Mutating a nanobody against a DNA alkylation repair protein

The target was a DNA alkylation repair protein from Bacillota, or possibly one domain of it: MDKYNKMRILFEQYSNSEKAREMSKYMRNMFKFYGIPTPIRKSLYKDFLKEEKQSKQVDWNFLNQCFQDEHREFQYLVYDYLIKLNKFLSYEDISKIENYIRNKQWWDTIDFFDQELEPLG

The starting binder was a nanobody (VHH) of 119 residues: QVQLQESGGGLVQAGGSLRLSCAASGSSISGYIMGWYRQAPGKLRELVAAIPPDGYTDYADSVKGRFTISRDNAKNTVYLQMNSLKAEDTAVYYCNALRLLSSGLLDYWGQGTQVTVSS

The predicted pose of the binder on its target:
């Protein structure tokens, strides 16, 4: 089972339909949610991100699968992943991140382009 | 491998209290997100409470304010204090230990303990 499907199983186990409905309504029904509060969501993948950072490279296939998922928690994961592994981003990767922004995930992710792409360590 | 054993279930009158325990063996639970789930006959299993290693607790709306999850990593045990019990709390309660690594998903379940709340 690939990394995306393992993460999806994790998010499904911690989903809360009432919180998902409330989160979706707050965002004017533009996004679906699993309904996982942010502290729980970040804790769910903390060790995973630490191990991903130890590989010293970004897994773009995994990020693309996450980004295509309709639930907003996966877009937050893509953001958190790129922040965690920012040292391993190159200038050539900017176009991949611009593609994420152009797919209308814009109010939570617009500042990522300005904050994390320059300077990259 | 983590093995999980629930205890503390039983029959209780509405308005009463029970404390469930989940004793873990085989490995430390300190790196795991621990959870209590429940399943009533003919219903899907639902998350009741969760406690990650960092100690932040989360609850289903139906139990918030009445149930408290806690963990004692030194005793390798997780608890669910259930107060102000209602008939709709009747279910089998399961303990779960979950940890996602880049290399794999570690997902362990106990066999469950029955909680029955009489009117």

The site was mostly helical. The target offered nonpolar side chains such as Leu10, Tyr14, Ile40, Leu44 and Phe48, among polar and charged ones such as Gln13, Lys19, Asp47 and Glu51. The nanobody met them mainly with its CDR2 and CDR3 loops, helped by CDR1 and the framework. Numbering runs sequentially along each chain, without an antibody scheme.

All structures and binding effects described here were computed, and none was measured. In each round, a script mutated the best design so far, called the reference, and the variant was compared with it.

Round 1 tried P53I in CDR2, where the proline only grazed the target's Ser43. The variant ranked far worse and could not be placed reliably on the target. So slight a contact hardly explains this, but the rigid proline may have helped shape the loop.

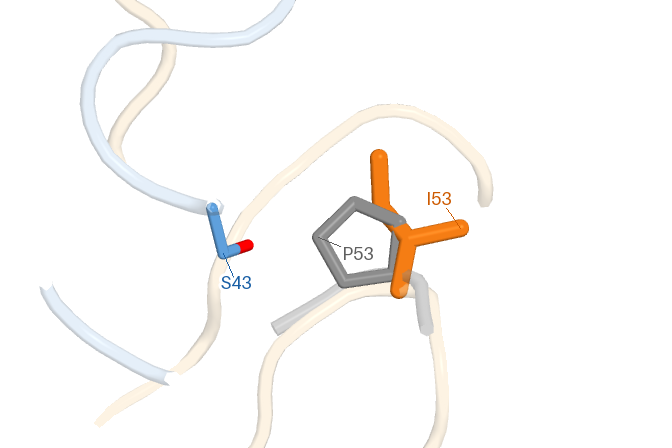
P53I beside the target's Ser43, with the old side chain in gray, the new one in orange and target residues in blue. Throughout, dashed lines are the polar contacts of just the one model drawn; some don't hold up in repeat predictions, and the text doesn't count them.

Round 2 made Y56R, replacing a CDR2 tyrosine that rested against the target's Pro39 and Ile40. Predicted binding was greatly reduced, and no convincing complex emerged. A charged arginine was probably a poor partner for that nonpolar patch.

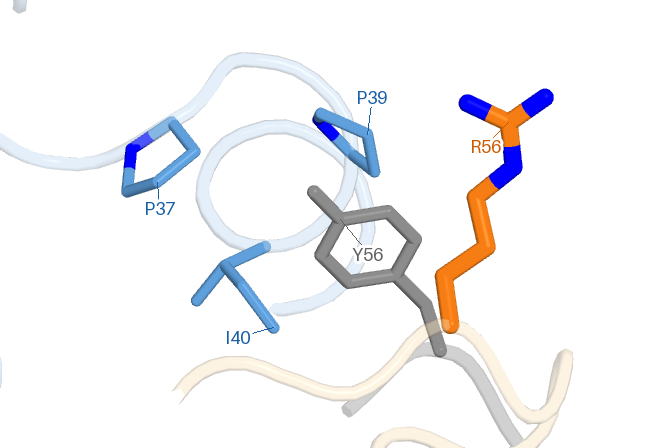
Y56R with the target's Pro37, Pro39 and Ile40.

In round 3, G104P changed a CDR3 glycine that hardly reached the target's Lys6. The mutation was predicted to be very damaging, leaving the binding mode uncertain. Proline restricts the backbone and removes its amide hydrogen, and the loop may not have accommodated that.

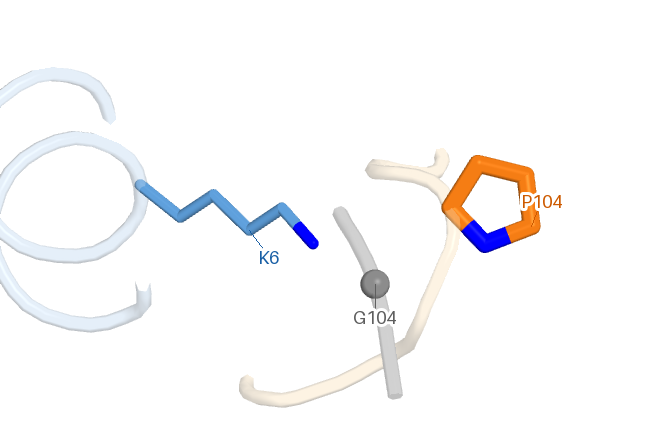
G104P laid onto the reference's pose, near the target's Lys6.

Round 4 tested I33A in CDR1, where the isoleucine lay against the target's Tyr14 and Leu44. This design ranked far better and became the reference. Alanine kept the contact with Tyr14 and gave up Leu44. Elsewhere, binder Asp54 gained packing and a hydrogen bond with target Ser43, and binder Leu100 reached target Lys6. Binder Tyr56 lost its packing with target Ile40, as did binder Ser102 with target Phe48 and Glu51. Such scattered changes suggest that a smaller side chain let the whole nanobody settle differently.

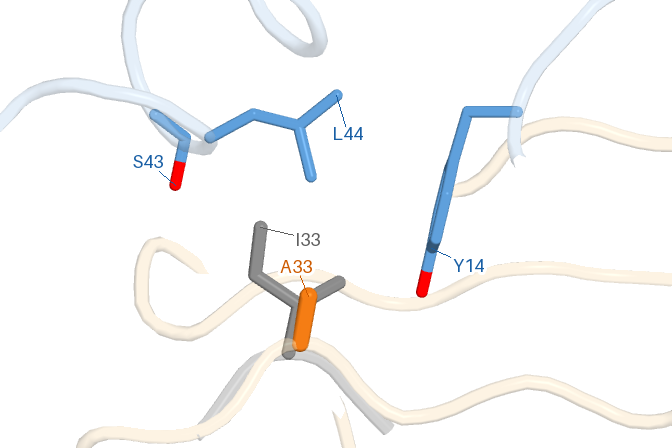
I33A with the target's Tyr14, Ser43 and Leu44.

Round 5 combined P53D in CDR2 with L100V and L101R in CDR3. Binder Pro53 brushed target Ser43, and binder Leu101 leaned on target Glu51. Binder Leu100 sat among the target's Lys6, Met7, Leu10 and Phe48, with a backbone-to-backbone hydrogen bond to Phe48. The variant was predicted to bind more weakly and was dropped. Its Asp53 remained marginal and its Arg101 added a salt bridge to Glu51, but its Val100 lost both links to Phe48. The shorter valine may have cost more than the salt bridge returned, although the three effects were not separated.

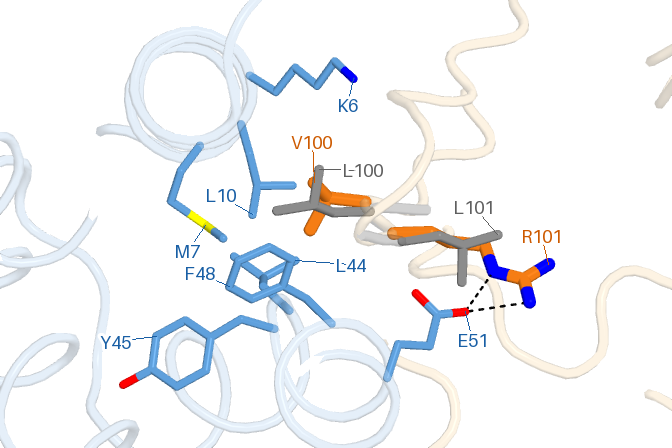
L100V and L101R with target residues including Met7, Leu10, Phe48 and Glu51.

Round 6 brought N96I, L100W and D107H together in CDR3. The binder's Asn96 hydrogen-bonded to target Gln13, its Asp107 skimmed that same glutamine, and its Leu100 occupied the patch around target Phe48. The predicted effect was strongly negative, with no dependable model of the complex. Tryptophan may have been too bulky, and isoleucine cannot make a side-chain hydrogen bond, but no single mutation could be blamed.

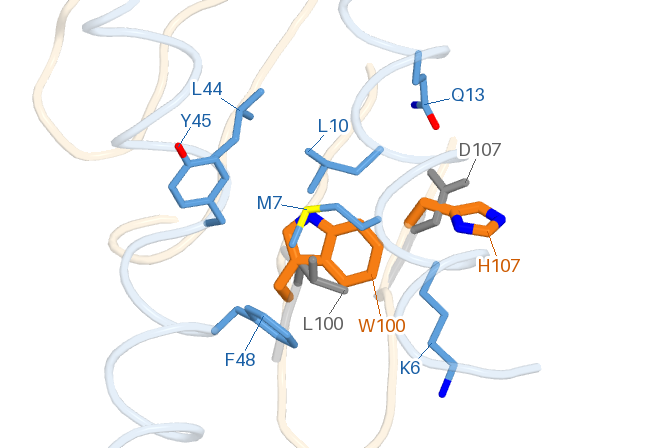
L100W and D107H laid onto the reference's pose, with target residues including Met7, Leu10, Gln13 and Phe48.

In round 7, S102Y replaced a CDR3 serine that hydrogen-bonded to the target's Glu52, including its backbone, and through its own backbone to target Glu51. The variant ranked far worse. Tyrosine lay against both glutamates and kept the bond to Glu51, but the bonds to Glu52 disappeared. Binder Asp54 also lost a salt bridge to target Lys46, and binder Leu100 slipped off target Lys6. A small hydroxyl side chain apparently suited this acidic spot better than a large ring.

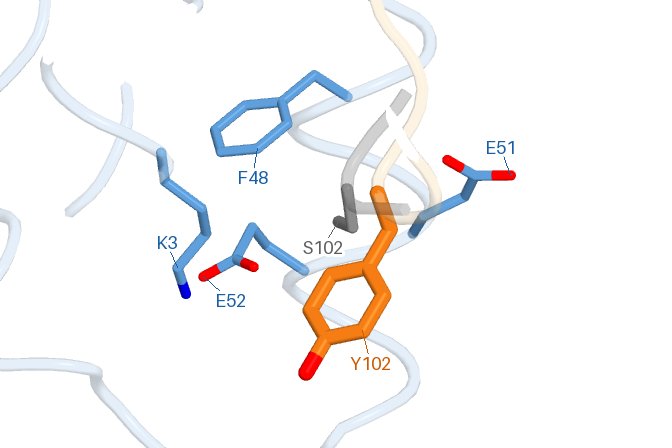
S102Y with the target's Lys3, Phe48, Glu51 and Glu52.

Round 8 made Y59S in CDR2, where the tyrosine's backbone hydrogen-bonded to the target's Asn16. Predicted binding was essentially unchanged, so the reference stayed. Serine lacked that bond and only brushed target Lys19, suggesting that neither the bond nor the ring contributed much.

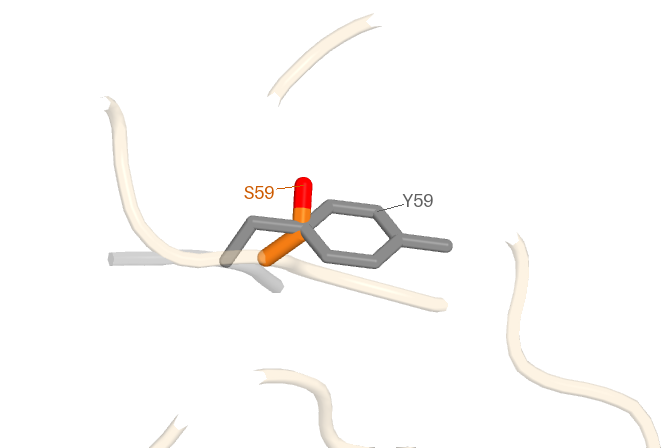
Y59S, with no target residue close enough to be drawn.

Round 9 tried L101G, at the CDR3 leucine that leaned on the target's Glu51. The variant was predicted to bind much more weakly, and its position on the target was unresolved. Glycine removes the side chain and loosens the backbone, which may have unsettled the contacts of the binder's neighboring Leu100 and Ser102.

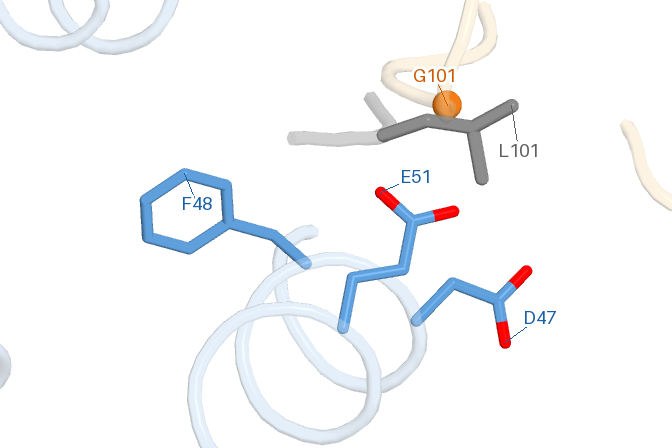
L101G with the target's Asp47, Phe48 and Glu51.

Round 10 tested D107N, at the CDR3 aspartate that skimmed the target's Gln13. The mutation was predicted to be advantageous and joined I33A in the reference. The asparagine hydrogen-bonded to Gln13, and the binder's framework Trp109 now rested against that glutamine too. Asparagine is about the size of aspartate but is neutral and can donate a hydrogen bond, which probably made it the better partner.

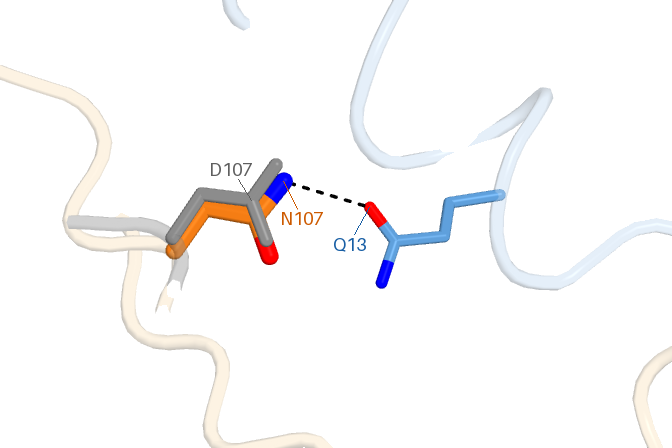
D107N with the target's Gln13.

In round 11, Y56L changed the CDR2 tyrosine, which by then lay against only Pro39 of the target. The swap was predicted to be tolerated, with no clear gain, and was not kept. Leucine preserved that contact. Set beside the arginine of round 2, this suggested that the position needed nonpolar surface more than an aromatic ring.

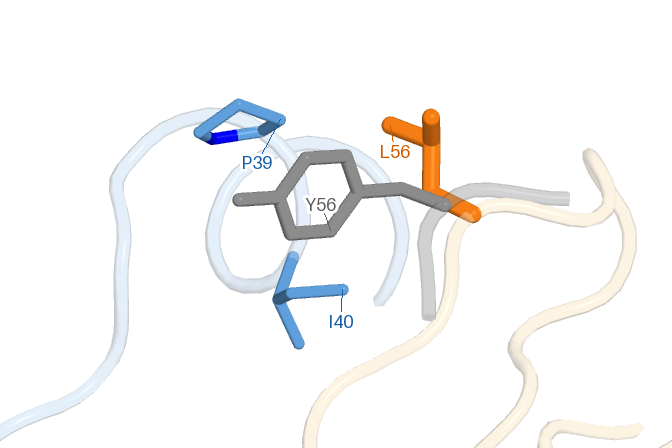
Y56L with the target's Pro39 and Ile40.

Round 12 made P52R in CDR2, where the proline sat against the target's Ile40 and Ser43. Predicted binding was sharply reduced, and no trustworthy arrangement of the two proteins was found. One plausible cause was the cost of burying a charge beside Ile40.

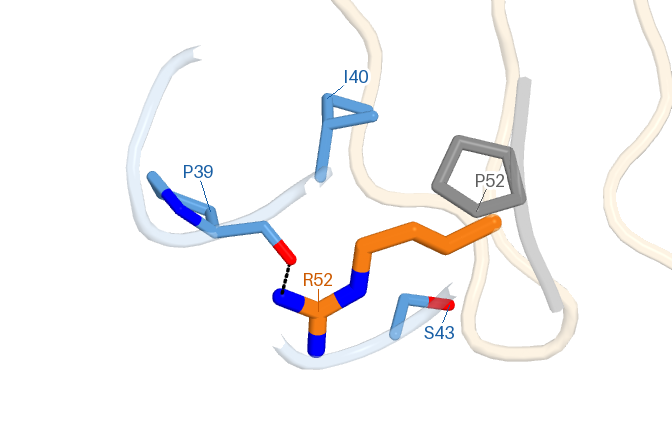
P52R with the target's Pro39, Ile40 and Ser43.

Round 13 combined Y59K in CDR2 with L98Y and L101V in CDR3. In this reference, binder Tyr59 made only glancing contact with target Asn16 and Lys19. Binder Leu98 nestled against target Leu10, Gln13 and Tyr14, and binder Leu101 against target Glu51. The variant ranked far worse and gave no reliable contacts to inspect. Tyrosine might have crowded the space around position 98, though either of the other mutations could have contributed.

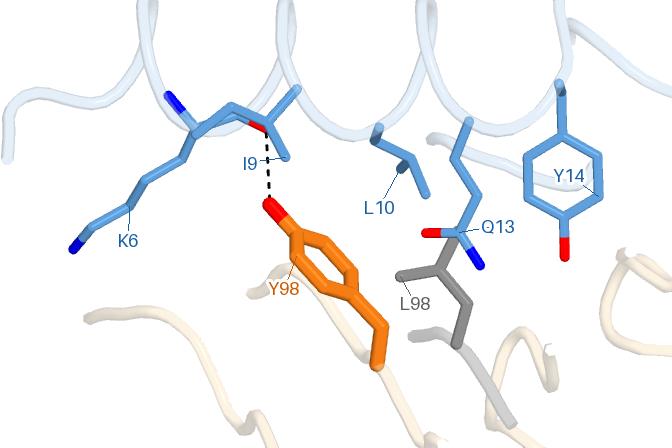
L98Y with the target's Lys6, Ile9, Leu10, Gln13 and Tyr14.

Round 14 tried G104L, at the CDR3 glycine just within reach of the target's Lys6. It ranked about the same and was not carried forward. Leucine scarcely touched Lys6 either, while binder Ser102 gained packing with target Glu51 and binder Leu105 lost it with target Leu10. Since a large side chain fitted here, the trouble with proline in round 3 probably lay in the backbone.

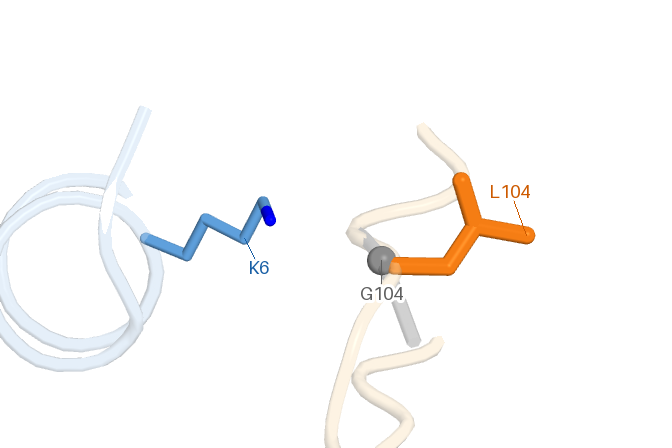
G104L near the target's Lys6.

Round 15 made P52M and D58Y in CDR2, along with G104A in CDR3. Binder Pro52 contacted target Ile40 and Ser43, and binder Gly104 grazed target Lys6. Binder Asp58 formed a salt bridge with the target's Lys19 and touched its Pro37 and Ile40. The variant was predicted to bind more tightly and became the reference, with all three mutations.

The new Met52 kept the proline's contacts and extended to target Tyr14 and Leu44. Methionine is long like arginine but uncharged, which may explain their different fates here. The new Tyr58 hydrogen-bonded to target Asn16 and lay against Lys19, Pro37 and Ile40, while the binder's framework Asp61 took over the salt bridge to Lys19. Binder Ala104 stayed peripheral. Fuller packing by CDR2 was a likely reason for the gain, but none of the three mutations was tested alone.

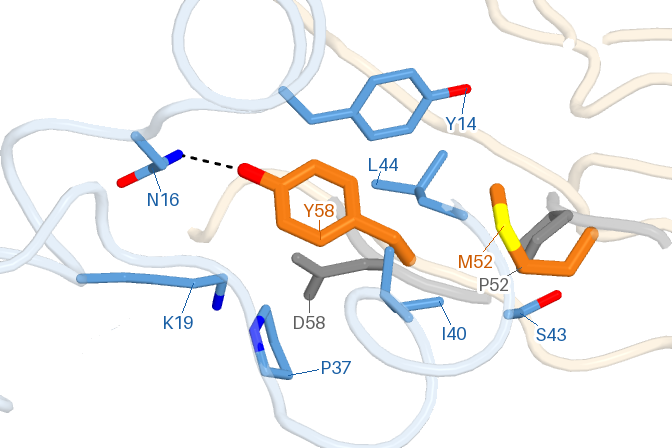
D58Y and P52M with the target's Tyr14, Asn16, Lys19, Pro37, Ile40, Ser43 and Leu44.

Round 16 combined Y56V in CDR2 with L98V and A104G in CDR3. Binder Tyr56 rested on target Pro39, binder Leu98 met target Leu10, Gln13 and Tyr14, and binder Ala104 brushed target Lys6. The predicted effect was roughly neutral, and the reference stood. The new Val56 touched target Ile40 instead of Pro39, Val98 kept Leu10 and Tyr14 but lost Gln13, and Gly104 remained marginal. Binder Asp54 lost its hydrogen bond to target Ser43, and binder Leu100 its contact with target Lys6. The valines may have preserved enough nonpolar contact, though opposing effects could also have cancelled.

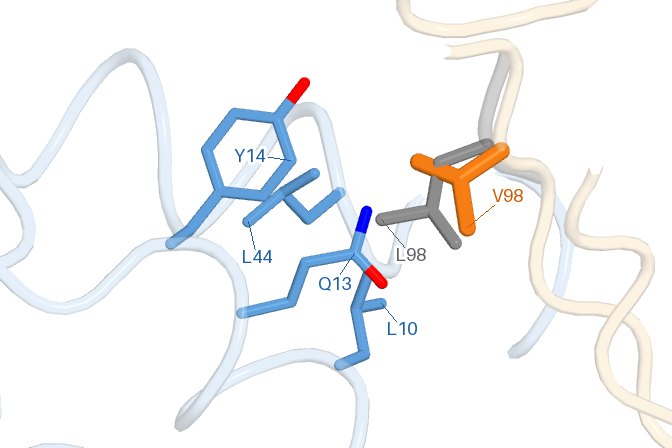
L98V with the target's Leu10, Gln13, Tyr14 and Leu44.

The best design overall came from round 15 and carried I33A, P52M, D58Y, G104A and D107N. It ranked far better than the starting nanobody, and its interface was predicted with confidence.

Its sequence was: QVQLQESGGGLVQAGGSLRLSCAASGSSISGYAMGWYRQAPGKLRELVAAIMPDGYTYYADSVKGRFTISRDNAKNTVYLQMNSLKAEDTAVYYCNALRLLSSALLNYWGQGTQVTVSS

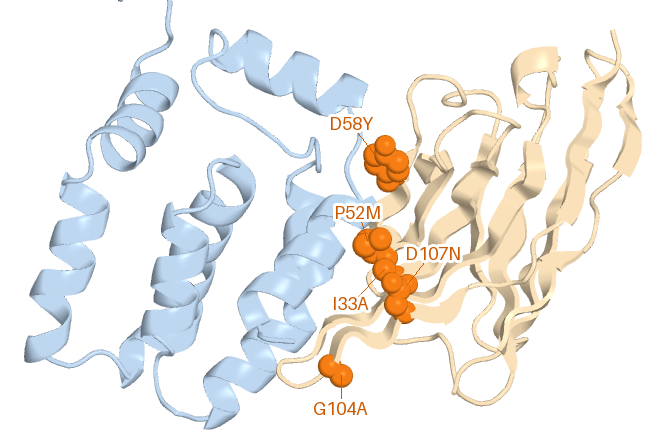
The whole final complex, with the target in pale blue, the binder in pale orange and the side chains that differ from the start as orange spheres.

For this target, the predictions favored well-fitted nonpolar side chains on the helices. In CDR3, Leu98 covered target Leu10 and Tyr14, while Leu100 covered target Met7, Leu10 and Phe48. The framework's Leu47 and CDR2's Ala50 also met Tyr14. The largest isolated gain came from a small alanine at binder position 33. Methionine at 52 and tyrosine at 58, both touching target Ile40, were favored as part of a set, and position 56 accepted tyrosine or leucine.

Around that core, the predictions favored specific polar partners. Target Gln13 made hydrogen bonds with the binder's Tyr37, Asn96 and Asn107, with a neutral amide preferred over an acid at 107. Binder Ser102 bonded to target Glu51 and Glu52, and salt bridges joined binder Arg99 to target Asp47 and binder Asp61 to target Lys19.

The predictions argued against arginine at binder positions 52 or 56, tyrosine at 102, and three mutations likely to alter loop shape or flexibility: P53I, L101G and G104P. Large aromatics at 98 or 100, and valine at 100, were suspect too, though tried only in combinations. Positions 59 and 104 had more latitude, accepting serine and leucine respectively with little predicted change.